Engineer: The target is holo-[acyl-carrier-protein] synthase from Bacillota.

Target sequence: MVCGIDIVEVCRIAAWIETRERALGRFFTAQELAYSARHVKTRAATLAGIFAAKEAFYKALGTGFRQGKWTDAEVAHTDLGAPYFIFHGLYVSLVSQYAEPPALSISHDGAYAIAQVVWNVPSVK

Starting minibinder sequence: GRTFEFAGKTYTARELADELVDRAEAFEEFLKENIGDPQEVERIADAAMLAALNLVYEIKKLDAQ

Structure prediction before any mutation:
Amino acid sequence: MVCGIDIVEVCRIAAWIETRERALGRFFTAQELAYSARHVKTRAATLAGIFAAKEAFYKALGTGFRQGKWTDAEVAHTDLGAPYFIFHGLYVSLVSQYAEPPALSISHDGAYAIAQVVWNVPSVK
Amino acid sequence: GRTFEFAGKTYTARELADELVDRAEAFEEFLKENIGDPQEVERIADAAMLAALNLVYEIKKLDAQ
Repeated sequence: MVCGIDIVEVCRIAAWIETRERALGRFFTAQELAYSARHVKTRAATLAGIFAAKEAFYKALGTGFRQGKWTDAEVAHTDLGAPYFIFHGLYVSLVSQYAEPPALSISHDGAYAIAQVVWNVPSVK
Repeated sequence: GRTFEFAGKTYTARELADELVDRAEAFEEFLKENIGDPQEVERIADAAMLAALNLVYEIKKLDAQ
């Protein structure tokens, strides 16, 4: 079993949006950006959680793999708002080798977003 | 706010933030001319933009002091 955790300041994402919103397409899919726009007052917090989720996933992978694009680990939400990953590109074949996909949890506290990824795969440590 | 010195010029925080991101965007064109692998270009360009955006946040914190 491997895991990753990350914390992202909401104000950092707010600063990115204010400075150059179009640059966010390098890190977020169109679907992720659209989801964040549903909640205008919390858009920066929503994107901070999504970014933390991507960071937590990359930490769980470790340094041994060539990483795909930031948009290849997409965060989606169920009808009840529970987050989960949709994988694209390089990560599709990587994740499909295992019986279970990575599990994702995102929490927010005003100033911060925290994401944790747990993946039931062999650890090579 | 305060002013910042960068590359022989003086900037406000807002001006410097824009300049850093502009330079990160221009850097991608340089990479395309010097690196043949499009996936490697994208990876390096995205890392440069992320670094620029993180500096933007640090500049905005300093400006608020």

Analyst: Every structure and outcome here is a computed prediction, not a measurement.

Engineer: Binder Met49, in helix 2, rests against target Ala23, Arg26 and Phe27. Is the p.Met49Asn mutant predicted to bind more tightly than the starting design, our incumbent?

Analyst: No, predicted binding is far weaker, and no reliable pose emerges. Asparagine is probably too short and polar for that largely nonpolar patch.

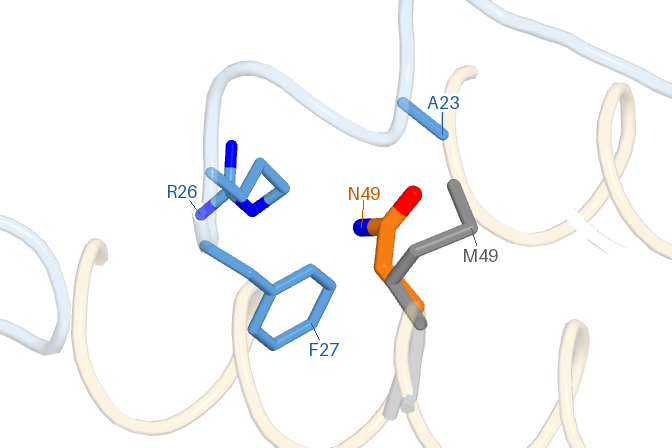
Binder edit p.Met49Asn, with the old side chain gray, the new one orange, and target Ala23, Arg26 and Phe27 blue. Dashes in these pictures mark polar contacts in a single prediction; the description keeps to bonds found in a majority of the models.

Engineer: Binder Asp18, in helix 1, forms a salt bridge with target Arg20, while binder Asn54, in helix 2, only grazes target Arg12 and Trp16. Is predicted binding lost with p.Asp18Gln and p.Asn54Asp?

Analyst: No, a gain is predicted, and this mutant becomes the incumbent. Binder Gln18 hydrogen-bonds to target Arg20 and the backbone of target Thr19, and binder Asp54 forms a salt bridge with target Arg12. Binder Val21 also reaches target Thr19, though binder Leu53 loses a backbone hydrogen bond to target Trp16. The new polar pairings plausibly help, but neither edit can take the credit alone.

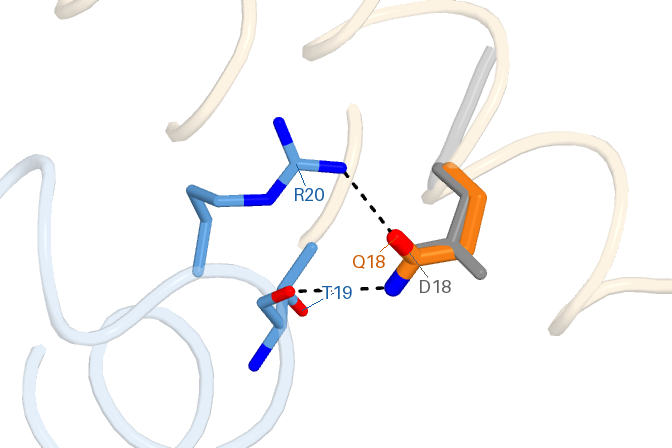
Binder edit p.Asp18Gln with target Thr19 and Arg20.

Engineer: In helix 2, binder Tyr57 hydrogen-bonds to target Glu9 and lies against it, Cys11 and Arg12. Binder Lys60 has a salt bridge to target Glu18 and a hydrogen bond to target Thr19. Would p.Tyr57Phe with p.Lys60Met hurt the modelled grip?

Analyst: Yes, it would greatly weaken predicted binding, leaving no trustworthy pose. Removing both the hydroxyl and the positive charge probably costs the polar contacts at this end of the helix, although each edit's share is unknown.

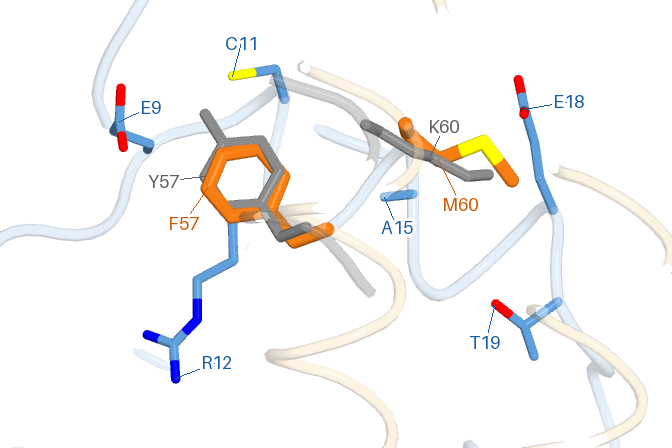
Binder edits p.Tyr57Phe and p.Lys60Met with target Glu9, Cys11, Arg12, Ala15, Glu18 and Thr19.

Engineer: The p.Tyr57Asp edit replaces that same tyrosine beside target Glu9, Cys11 and Arg12. Is this mutant expected to bind less well than the incumbent?

Analyst: Yes, far less well in the prediction, with no dependable placement. Aspartate lacks the ring's packing surface, and its charge may repel target Glu9.

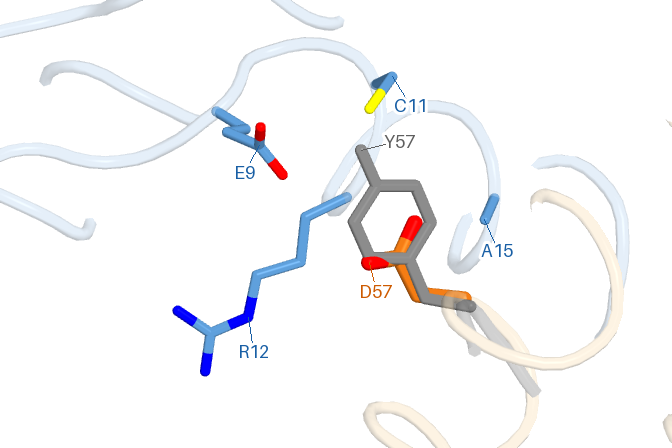
Binder edit p.Tyr57Asp with target Glu9, Cys11, Arg12 and Ala15.

Engineer: Binder Asp54 pairs with target Arg12, which binder Tyr57 also touches. Do p.Asp54Ile and p.Tyr57His together weaken the computed interaction?

Analyst: Yes, the computed interaction weakens sharply, and the pose is uncertain. Isoleucine cannot keep the salt bridge and histidine offers a smaller ring, so the pair may loosen two neighbouring holds at once.

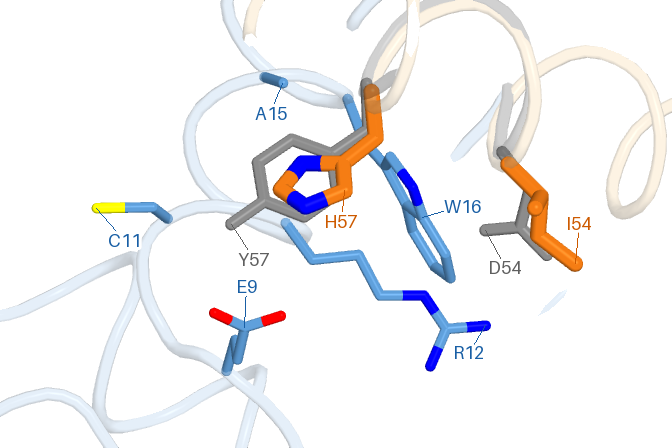
Binder edits p.Asp54Ile and p.Tyr57His, overlaid on the earlier pose, with target Glu9, Cys11, Arg12, Ala15 and Trp16.

Engineer: Binder Glu25, in helix 1, forms salt bridges with target Arg20 and Arg22, and binder Met49 covers target Ala23, Arg26 and Phe27. Is tighter binding predicted with p.Glu25Leu and p.Met49Arg?

Analyst: No, predicted binding is much weaker, without a convincing pose. Removing an acid and adding a base probably suits this arginine-rich surface poorly, though the two effects cannot be separated.

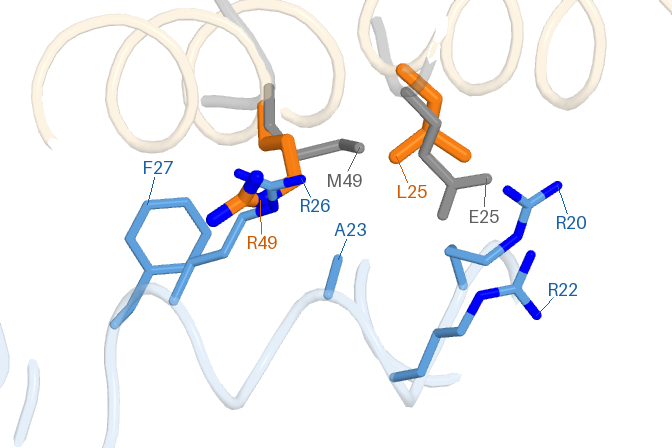
Binder edits p.Glu25Leu and p.Met49Arg, overlaid on the earlier pose, with target Arg20, Arg22, Ala23, Arg26 and Phe27.

Engineer: Binder Asp46, in helix 2, sits against target Arg26 and forms a salt bridge with it. Is modelled binding lost with p.Asp46Leu?

Analyst: Yes, modelled binding declines steeply, and the binder cannot be placed reliably. Leucine can pack but cannot balance arginine's charge, which suggests that the salt bridge matters.

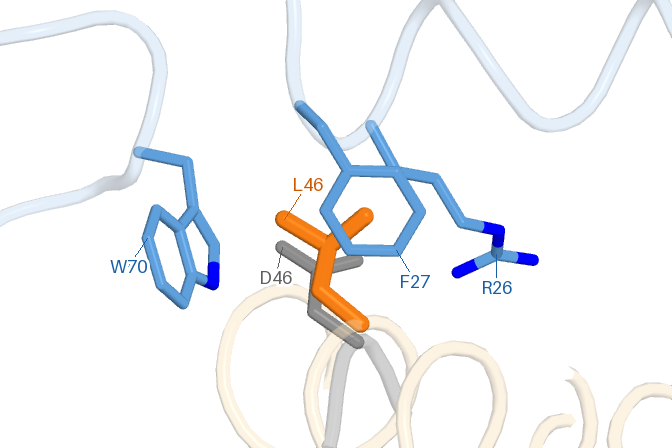
Binder edit p.Asp46Leu, overlaid on the earlier pose, with target Arg26, Phe27 and Trp70.

Engineer: Binder Val56, in helix 2, leans on target Thr19. Would p.Val56Ala hurt the predicted grip?

Analyst: No, it is predicted to improve it, so the edit joins the incumbent. Binder Ala56 hardly reaches target Thr19, but binder Leu53 now meets that threonine, and binder Asp54 gains a hydrogen bond to target Trp16. A smaller side chain may let its neighbours settle closer.

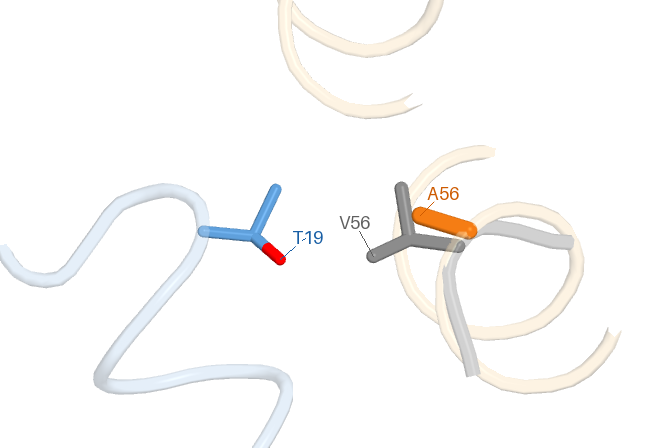
Binder edit p.Val56Ala with target Thr19.

Engineer: Binder Leu50, in helix 2, nestles against target Trp16 and Phe27. Is the p.Leu50Val mutant expected to bind less well than the incumbent?

Analyst: Yes, it is expected to bind less well. Valine keeps target Phe27 but loses target Trp16, and binder Val21 slips off target Thr19. The shorter side chain seems unable to span both aromatic rings.

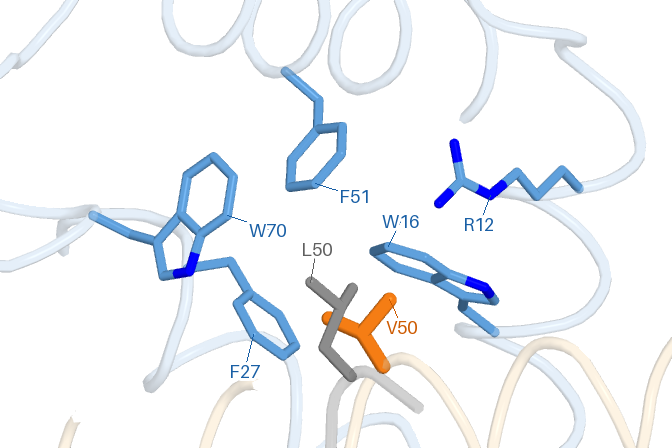
Binder edit p.Leu50Val with target Arg12, Trp16, Phe27, Phe51 and Trp70.

Engineer: Binder Tyr57 now lies against target Cys11, Arg12 and Ala15, still hydrogen-bonded to target Glu9. Does p.Tyr57His alone weaken the modelled interaction?

Analyst: Yes, the modelled interaction weakens. Histidine keeps the packing but loses the hydrogen bond, probably for lack of reach. A new salt bridge between binder Arg14 and target Glu18 does not appear to compensate.

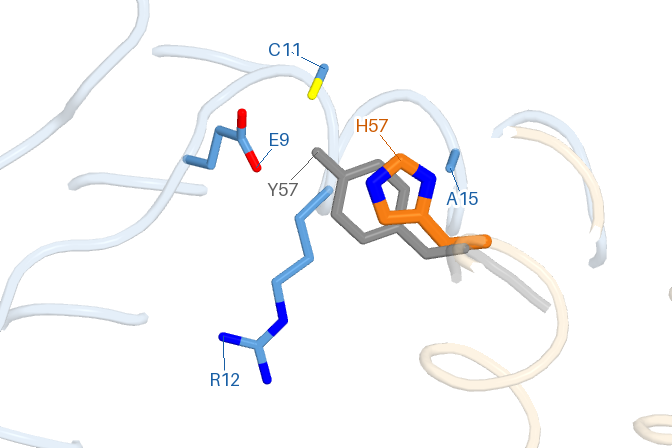
Binder edit p.Tyr57His with target Glu9, Cys11, Arg12 and Ala15.

Engineer: Binder Lys60 pairs with target Glu18. Is the p.Lys60Arg mutant predicted to bind more tightly than the incumbent?

Analyst: No, predicted binding is essentially unchanged, so lysine stays. Arginine keeps the salt bridge and adds contact with target Ala15, while binder Arg14 also pairs with target Glu18. Either positive side chain seems adequate, and the extra contacts bring no evident benefit.

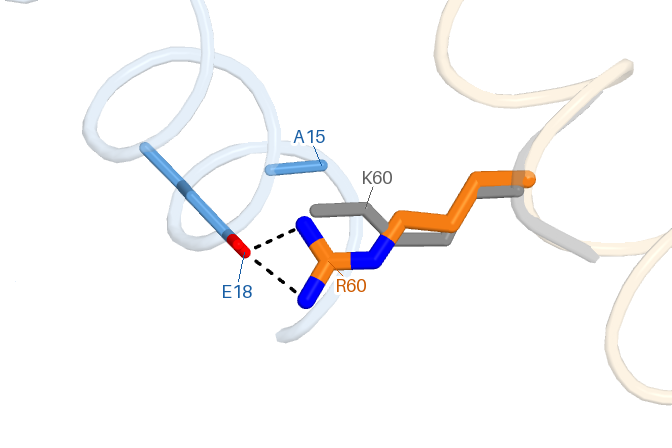
Binder edit p.Lys60Arg with target Ala15 and Glu18.

Engineer: Binder Asp22, in helix 1, has a salt bridge to target Arg20, and binder Tyr57 has its hydrogen bond to target Glu9. Is computed binding lost with p.Asp22Asn and p.Tyr57His?

Analyst: Yes, computed binding declines. Binder Asn22 holds target Arg20 by a hydrogen bond instead, and histidine again keeps its packing but misses target Glu9. Since the histidine edit is unfavorable alone, any cost of the asparagine is unclear.

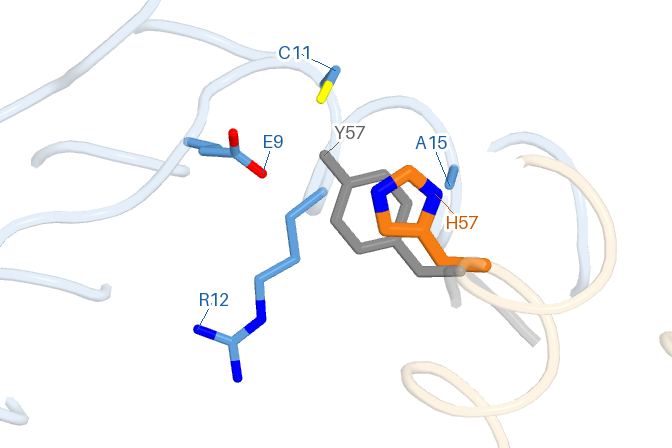
Binder edit p.Tyr57His beside target Glu9, Cys11, Arg12 and Ala15.

Engineer: In helix 2, binder Met49 currently touches target Ala23 and Arg26, and binder Leu53 touches target Trp16, Thr19 and Phe27. Would p.Met49Tyr with p.Leu53Phe hurt the modelled grip?

Analyst: Yes, it would weaken modelled binding greatly. Binder Tyr49 meets target Arg26 and Phe27, while binder Phe53 keeps leucine's partners and adds target Arg20 and Ala23. Binder Gln18 gains a backbone hydrogen bond with target Arg20 and binder Asp46 reaches target Trp70, but binder Val21 loses target Thr19. These contacts do not explain the drop, though two bulky rings may crowd the interface.

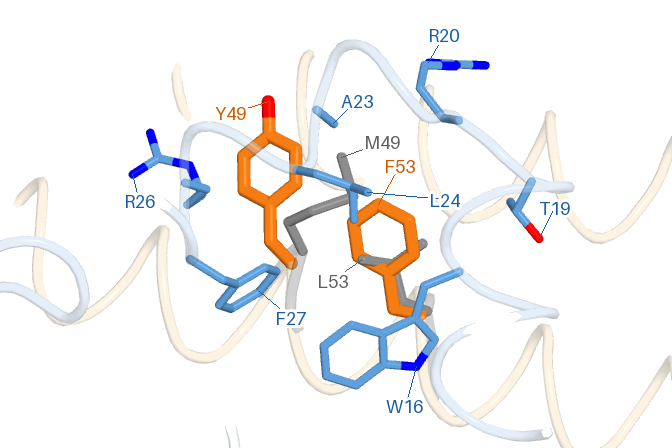
Binder edits p.Met49Tyr and p.Leu53Phe with target Trp16, Thr19, Arg20, Ala23, Leu24, Arg26 and Phe27.

Engineer: In helix 1, binder Val21 rests on target Thr19 and Arg20, while the binder's own Phe27 makes no consistent target contact. With p.Val21Phe and p.Phe27Met, is the mutant predicted to bind less well?

Analyst: Yes, less well by prediction. Binder Phe21 keeps the same partners, and binder Met27 stays unengaged. Target Thr19, however, loses its backbone hydrogen bond with binder Gln18 and its packing with binder Leu53. The new ring may push them apart, though the methionine could also matter.

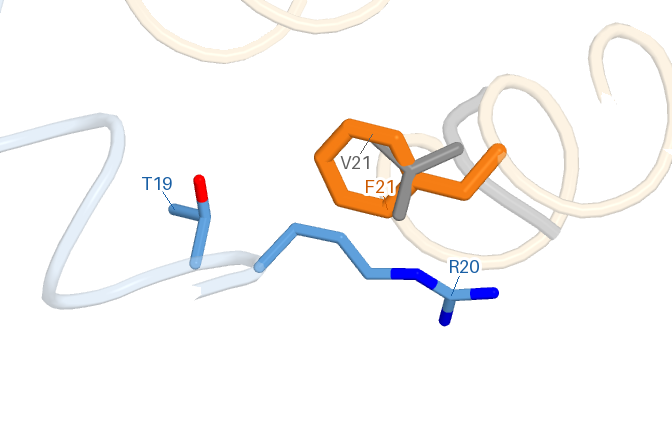
Binder edit p.Val21Phe with target Thr19 and Arg20.

Engineer: Neither binder Thr3, in a loop, nor binder Arg14, in helix 1, has a lasting target contact in the incumbent. Do p.Thr3Lys and p.Arg14Lys weaken the predicted interaction?

Analyst: No, the predicted interaction tightens, and both edits enter the incumbent. Neither lysine engages the target consistently, so the contacts do not explain the gain or show which edit matters.

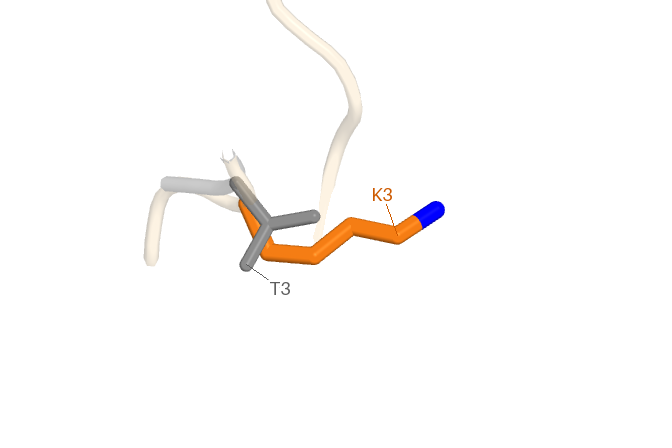
Binder edit p.Thr3Lys, with no target residue near enough to draw.

Engineer: Binder Gly36, in a loop, and binder Ile44, in helix 2, also lack stable target contacts. Is tighter binding expected with p.Gly36Ser and p.Ile44Leu?

Analyst: No, binding is expected to be far weaker. Neither new residue holds the target, and the added packing of binder Tyr57 against target Glu9 does not account for the loss. The edits might disturb the binder's own fold, since glycine allows turns that other residues resist.

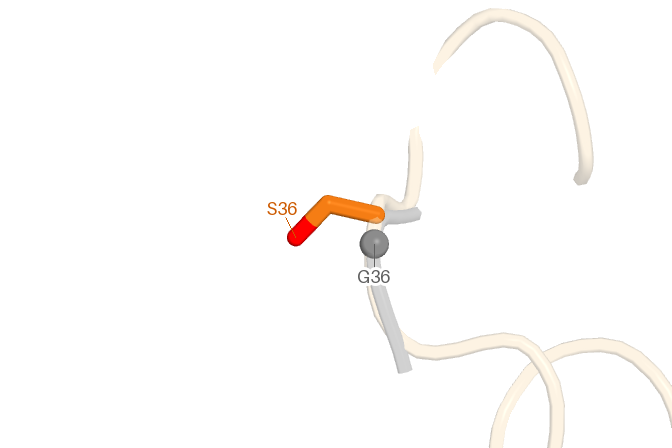
Binder edit p.Gly36Ser, with no target residue near enough to draw.

Engineer: Binder Glu5, in strand 1, has no regular target partner, while binder Lys60 pairs with target Glu18. Is predicted binding lost with p.Glu5Thr and p.Lys60Leu?

Analyst: Yes, predicted binding declines. Binder Thr5 finds no partner either, and binder Leu60 only brushes target Thr19. The missing salt bridge is the likeliest cause, consistent with arginine being tolerated there, but this mutant does not isolate it.

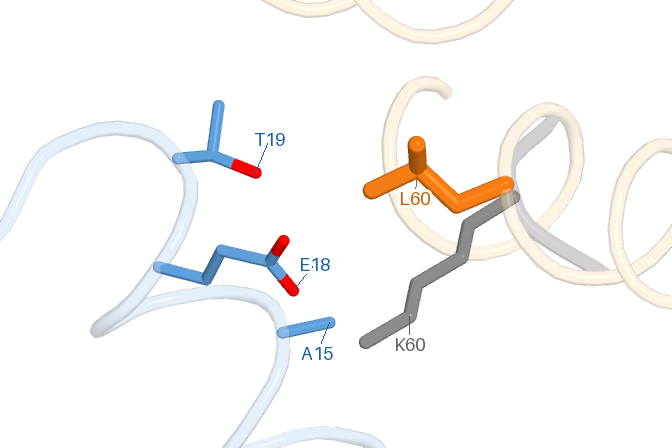
Binder edit p.Lys60Leu with target Ala15, Glu18 and Thr19.

Engineer: Which design is best overall?

Analyst: The incumbent carrying p.Thr3Lys, p.Arg14Lys, p.Asp18Gln, p.Asn54Asp and p.Val56Ala. It is predicted to bind far better than the start, with a confidently modelled interface.

Final sequence: GRKFEFAGKTYTAKELAQELVDRAEAFEEFLKENIGDPQEVERIADAAMLAALDLAYEIKKLDAQ

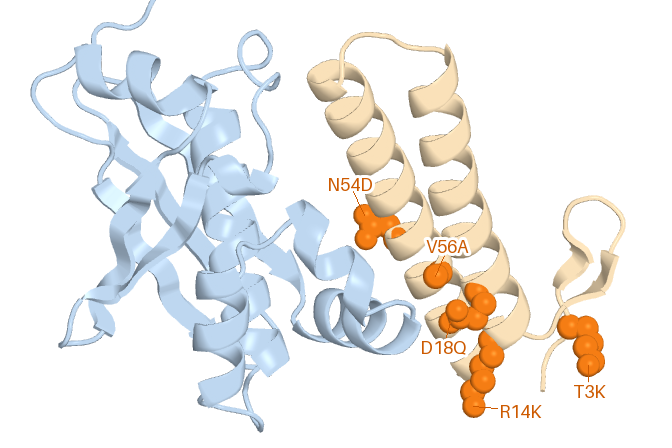
The final complex, with the target pale blue, the binder pale orange and side chains that differ from the start as orange spheres.

Engineer: What does this target want from a binder?

Analyst: The predictions favor a nonpolar centre of moderate bulk on helix 2, where binder Met49, Leu50 and Leu53 together cover target Trp16, Thr19, Ala23 and Phe27. Nearby, binder position 56 does better with alanine than valine. Binder position 57 favors tyrosine, whose ring packs while its hydroxyl reaches target Glu9.

Around that centre, they favor acids facing the target's arginines, most clearly binder Asp46 opposite target Arg26. Binder Asp54 pairs with target Arg12, and binder Asp22, Glu25 and Glu28 serve target Arg20, Arg22 and Arg26, though none of these acids is tested alone. Binder Gln18 supplies hydrogen bonds, and lysine or arginine at binder position 60 suits target Glu18.

The predictions argue against a small polar residue at binder position 49, a shorter side chain at 50, leucine at 46, or replacing the tyrosine at 57. Paired edits also suggest caution with aromatic rings at binder positions 21, 49 and 53, and with changing binder Gly36 and Ile44 together, even though neither holds the target directly.